Target, a thioredoxin family protein from an Anaerolineae bacterium: MRIKVFGVGCAACRRMVADVQRILEKNGWTHLEVEYIQDVERIMEYHVMSTPALVIDDQVVMVGYRGPSKIEQAIRDSLQNLS

Starting binder, a 126-residue nanobody, numbered sequentially: QVQLVESGGGLVQAGGSLRLSCAVSGRTSSNYVMGWFRQAPGKEREFVAGILVSKDKLYVADSAKGRFTISRDNAKNSVYLQMDSLKPEDTALYYCAARLLRYNDDGYYAIDEVYWGQGTQVTVSS

The two are predicted to dock like this:
Amino acid sequence: MRIKVFGVGCAACRRMVADVQRILEKNGWTHLEVEYIQDVERIMEYHVMSTPALVIDDQVVMVGYRGPSKIEQAIRDSLQNLS
Amino acid sequence: QVQLVESGGGLVQAGGSLRLSCAVSGRTSSNYVMGWFRQAPGKEREFVAGILVSKDKLYVADSAKGRFTISRDNAKNSVYLQMDSLKPEDTALYYCAARLLRYNDDGYYAIDEVYWGQGTQVTVSS
């Protein structure tokens, strides 16, 4: 499972990255990492205009910062659907 | 301040065509991303097509590929969405959006905020 955060250095973008990192540590998911993507061309390949955005296994699962509970649920949902 | 004005919406029969226009005015750089989004009643806003203006790189959603074409007019700072082979499921409020780009101290592009237009209604009757 690959976790990406799309952002451009905004406060909400950095907060999402920090929340993902904390969630991975809290749950013992130490084999997972978050990649912070700021390249506009890569971001647009996912058809995303607004940042931050959370992307898991090439799927956009959240657009905009919606808090750590929603972020954690998105990660848990993706772990259940691994194929 | 950036202002976006959409035009070209209307009522059209299935199989018909429309051309939407998005004019960008105000304080802009020549380096920005422009996108078209749509929202049908009861659905979330979805991406339709976009352009990275500085490189003329185009992005089109799978639902629009082969039917919609995005283009721009450099002299007028405008972006167009040509919609062909329209279907009733294309009925929605169509918005254009823009995001200005600039380099930060590390050489990355910084996108400050997304500007949205008010939308133009496209209605496709069967």

The site on the target combined helical residues, including Val40, Glu41, Met44 and Glu45, with the loop residues Gln38, Asp39 and His47 to Thr51. The binder's CDR2 paired Lys55 and Lys57 with the helix's glutamates, while CDR1, CDR3 and framework side chains surrounded target Met49. All structures and binding effects here were computed, not measured.

The first step, Tyr108His in CDR3, was predicted to leave the binder about as potent as the starting design. The tyrosine had rested against target Gln38, which the smaller histidine only grazed, and binder Ala97 lost contact with target Met49. Neither contact seemed decisive, and the start remained the running best.

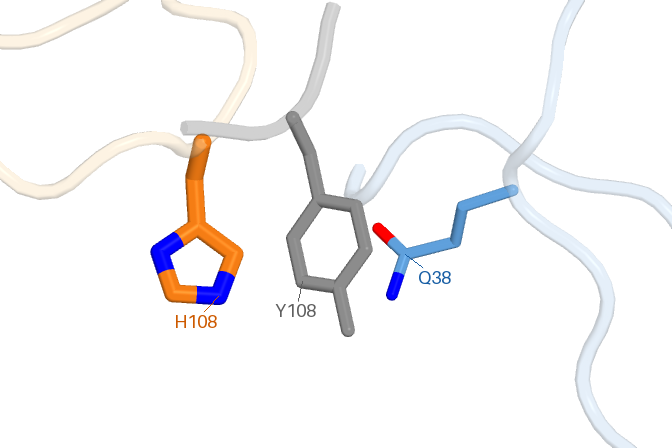
Tyr108His beside target Gln38, with the old binder laid onto the new pose, the old side chain gray, the new one orange and target residues blue. Each close-up shows one of several predicted models, with close polar atoms joined by dashes; some don't hold up in repeat predictions, and the text doesn't count them.

Predicted binding after Gly50Val in CDR2 was sharply reduced. The glycine had just reached target Met44, and the variant could not be placed reliably on the target. A branched side chain may have found no room there.

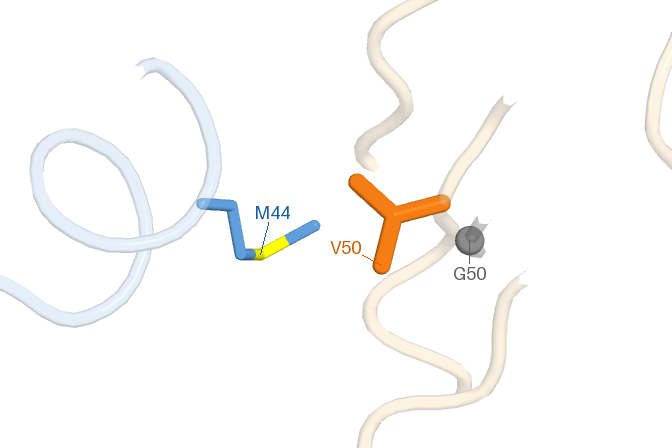
Gly50Val near target Met44.

Carrying Ala97Asp/Asn104Leu/Tyr109Gln in CDR3, the binder formed a weaker modelled interaction. Ala97 had touched target Met49 and Tyr109 target Val40, while Asn104 had no steady partner. Polar groups beside these nonpolar residues were a plausible cost, but the pose was uncertain and no edit could be singled out.

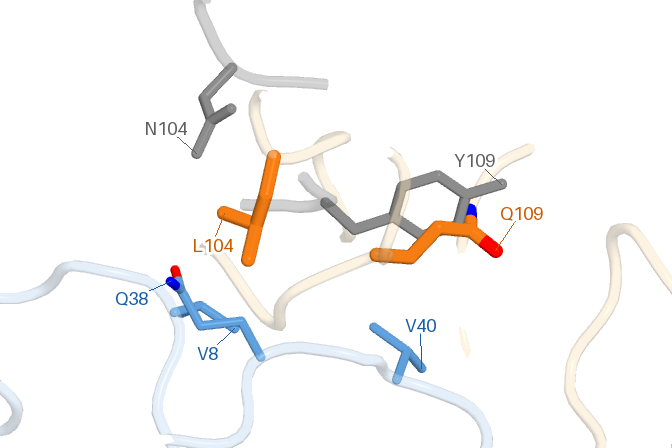
Tyr109Gln and Asn104Leu with target Val8, Gln38 and Val40, the variant laid onto the earlier pose.

The Leu52Gly/Arg99Ile/Leu101Met mutant was expected to bind far less avidly, and had no dependable pose. Glycine removed the CDR2 side chain lying against target Glu41. In CDR3, isoleucine could not reproduce the arginine's hydrogen bonds to target Thr51 and the Met49 backbone, and methionine replaced a leucine adjoining target Val40. Any of these could have contributed.

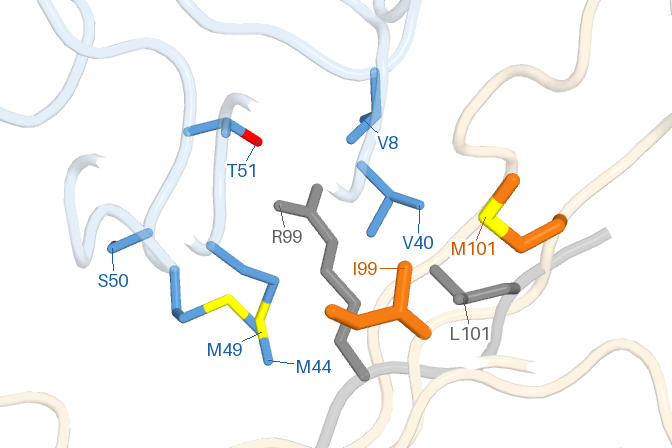
Arg99Ile and Leu101Met with target Val40, Met49 and Thr51.

In terms of predicted binding, Met34Arg in CDR1 was a setback. The methionine had only brushed target Met49, and the variant's placement was uncertain. Since this position usually faces a nanobody's core, a buried charge may have disturbed the fold.

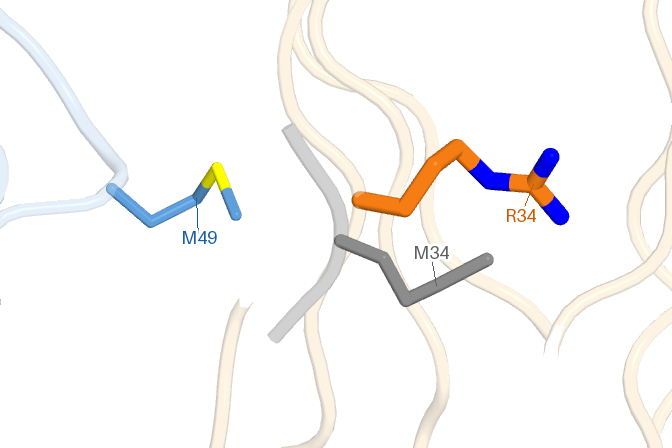
Met34Arg near target Met49.

Engineered into the running best, Val33Leu/Asn104Asp/Ala110Gln greatly loosened modelled binding and left no reliable pose. Val33 in CDR1 had fitted against target Met44 and Met49, whereas in CDR3 Asn104 lacked a steady contact and Ala110 skimmed target Val8. Crowding by the longer leucine was one possible cause among the combined edits.

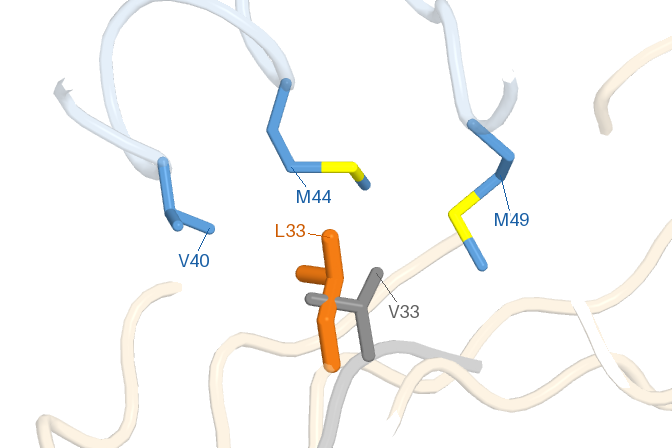
Val33Leu with target Val40, Met44 and Met49.

Val114Ile in CDR3 was predicted to render the binder more potent. Valine had contacted target Met49 and Ser50; isoleucine kept only Met49, but its extra carbon may have fitted the methionine better. Nearby, binder Tyr108 gained a backbone hydrogen bond with target Val40, Tyr109 reached target Gln38 and Ala110 settled against target Val8, although binder Val33 and Ala97 lost touch with Met49. This became the running best.

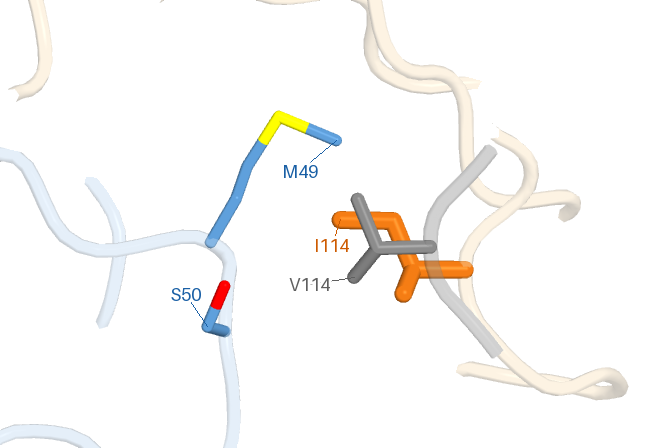
Val114Ile with target Met49 and Ser50.

Computed binding after Ile114Ser was reduced. Serine exchanged the nonpolar contact with target Met49 for a hydrogen bond to its backbone; binder Val33 regained Met49, while binder Phe47 lost target Met44. The order of isoleucine, valine and serine suggested that covering the methionine was worth more here than a polar bond, and isoleucine stayed.

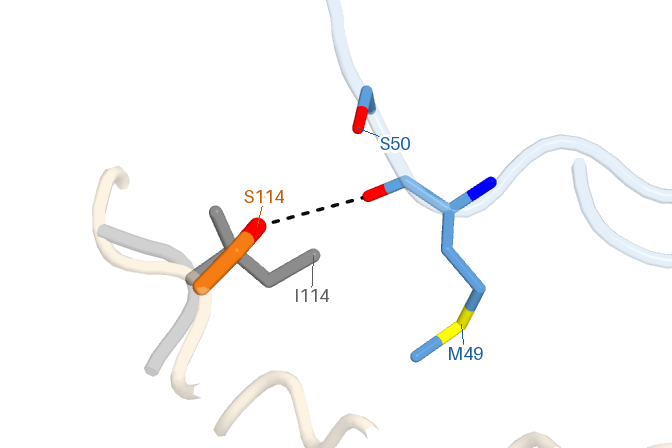
Ile114Ser with target Met49 and Ser50.

With Ser30Gly/Arg99Glu/Gly107Asp, the predicted interaction was weaker than that of the running best, and the pose was unresolved. Ser30 in CDR1 had no steady contact. Glutamate could not donate the arginine's hydrogen bond to the target Met49 backbone, and aspartate put a like charge where CDR3 had skirted target Asp39. Either might have been costly.

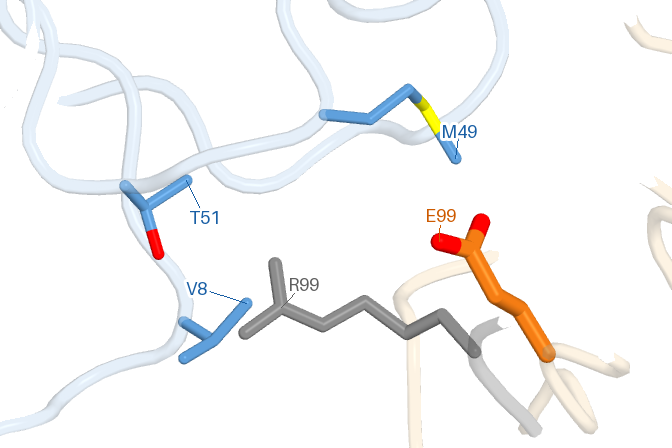
Arg99Glu with target Val8, Met49 and Thr51.

The Tyr59His mutant was expected to bind much less avidly. This CDR2 tyrosine had lain across target Met44 and Glu45, and without it no pose could be trusted. The smaller, more polar ring probably covered the helix poorly.

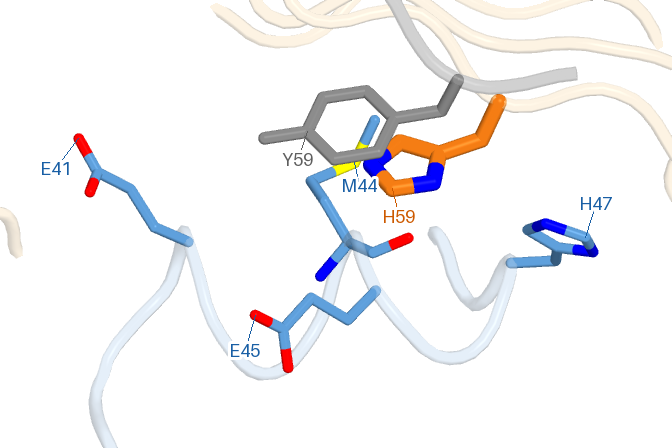
Tyr59His with target Glu41, Met44, Glu45 and His47.

For modelled binding, Val33His/Gly107Ser/Tyr109Asp was a large loss, with no settled pose. Histidine replaced a compact side chain against target Met44, serine added bulk near target Asp39, and aspartate displaced a ring lying on target Gln38 and Asp39. Crowding and charge repulsion were both plausible but could not be separated.

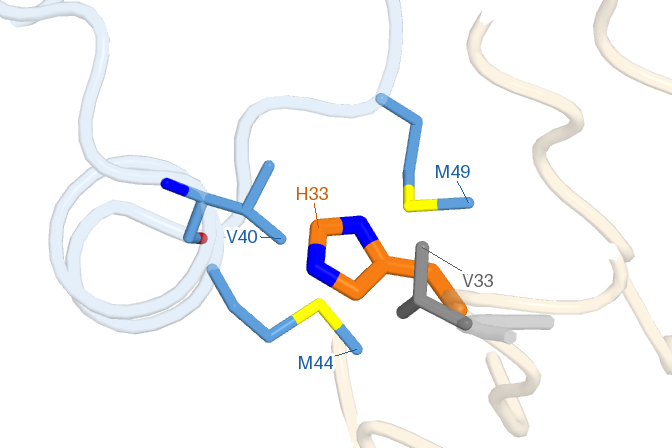
Val33His with target Val40, Met44 and Met49.

Introduced alone, Arg99Ser greatly tightened predicted binding. Serine kept the hydrogen bond to the target Met49 backbone while giving up the arginine's contacts with target Val8 and Thr51. Binder Val33 returned to Met49, Lys55 to close contact with target Glu41, and Tyr108 met target Asp39, although the CDR3 contacts gained with Val114Ile lapsed. A small donor may have let the surfaces seat better without confining a long, charged side chain. The edit joined the running best.

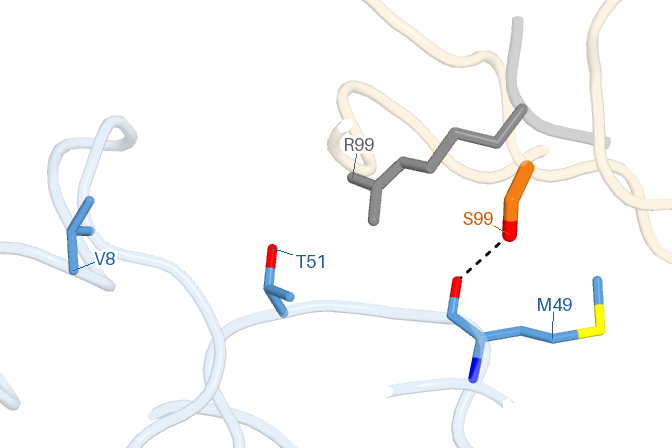
Arg99Ser with target Val8, Met49 and Thr51.

Met34Ala/Ser54Pro/Ala110Glu was predicted to make the binder more potent than the running best, and all were carried forward. Alanine, like methionine, only grazed target Met49; position 54 in CDR2 still had no steady contact; and glutamate lay against target Gln38 as alanine had. These contacts did not explain the gain. Proline might have stiffened its loop, but no edit was tested alone.

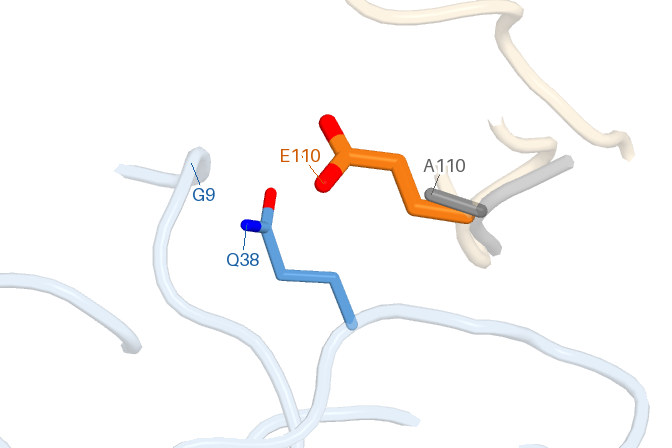
Ala110Glu with target Gly9 and Gln38.

Modelled binding after Gly50Val/Ser99Tyr/Leu101Ser fell steeply, and the pose became uncertain. Tyrosine put a large ring where serine had bonded to the target Met49 backbone, and serine withdrew the leucine's nonpolar contact with target Val40. Gly50Val, beside target Met44, had already been damaging alone and may have sufficed.

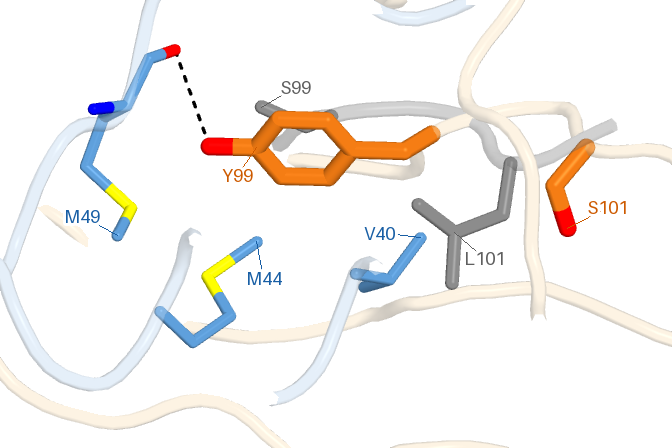
Ser99Tyr and Leu101Ser with target Val40, Met44 and Met49.

Carrying Tyr108Phe/Tyr109Val/Glu110Gln, the binder formed a far weaker predicted interaction. The CDR3 contacts shifted: Phe108 hydrogen bonded through its backbone to target Asp39 and took over the backbone bond to target Val40 from position 109, Val109 met target Gln38, and Gln110 moved from Gln38 to target Val8. Binder Ser99 lost its bond to target Met49, Asn104 its bond to Gln38, and Ile111 its contact with Val40. These losses apparently outweighed the new contacts, including some that CDR1 and CDR2 made with the helix.

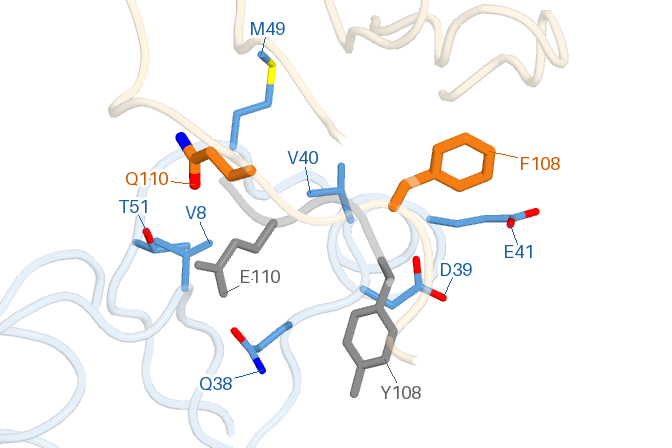
Tyr108Phe and Glu110Gln with target Val8, Gln38, Asp39 and Val40.

The Ala34Pro/Lys55Ala/Tyr109Trp mutant was expected to bind far less avidly, and could not be positioned with confidence. Alanine removed the lysine's salt bridge to target Glu41. Proline may have distorted the strand near target Met49, and tryptophan enlarged a residue whose backbone had bonded to target Val40. Their separate effects remained unknown.

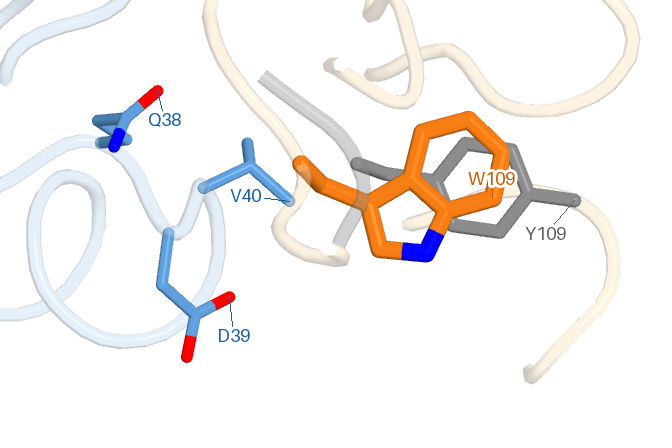
Tyr109Trp with target Gln38, Asp39 and Val40, the variant laid onto the earlier pose.

The best design overall, confidently posed and predicted to bind far better than the start, carried Met34Ala/Ser54Pro/Arg99Ser/Ala110Glu/Val114Ile: QVQLVESGGGLVQAGGSLRLSCAVSGRTSSNYVAGWFRQAPGKEREFVAGILVPKDKLYVADSAKGRFTISRDNAKNSVYLQMDSLKPEDTALYYCAASLLRYNDDGYYEIDEIYWGQGTQVTVSS

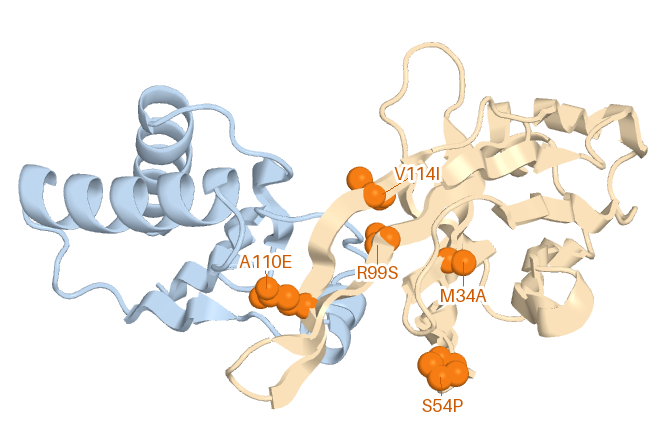
The final complex, with the target pale blue, the binder pale orange and the side chains differing from the start as orange spheres.

The predictions favored a close, nonpolar enclosure of target Met44 and Met49, supplied by binder Val33, Phe37, Phe47, Tyr59, Ile111 and Ile114. Single edits gave the clearest preferences: a small hydrogen-bond donor at 99 facing the Met49 backbone, isoleucine at 114, tyrosine over histidine at 59 and glycine over valine at 50. The final model also held binder Lys55 and Lys57 against the target's Glu41 and Glu45, Leu101 and the Tyr109 backbone against target Val40, and Asn104 and Asp106 in hydrogen bonds with target Gln38, although none of these was tested alone. Position 108 tolerated histidine in the starting design. The predictions discouraged arginine at 34 and serine at 114 and, less certainly because the edits came in groups, added bulk at 33, acidic residues near target Asp39, loss of Lys55 and wholesale replacement of positions 108 to 110.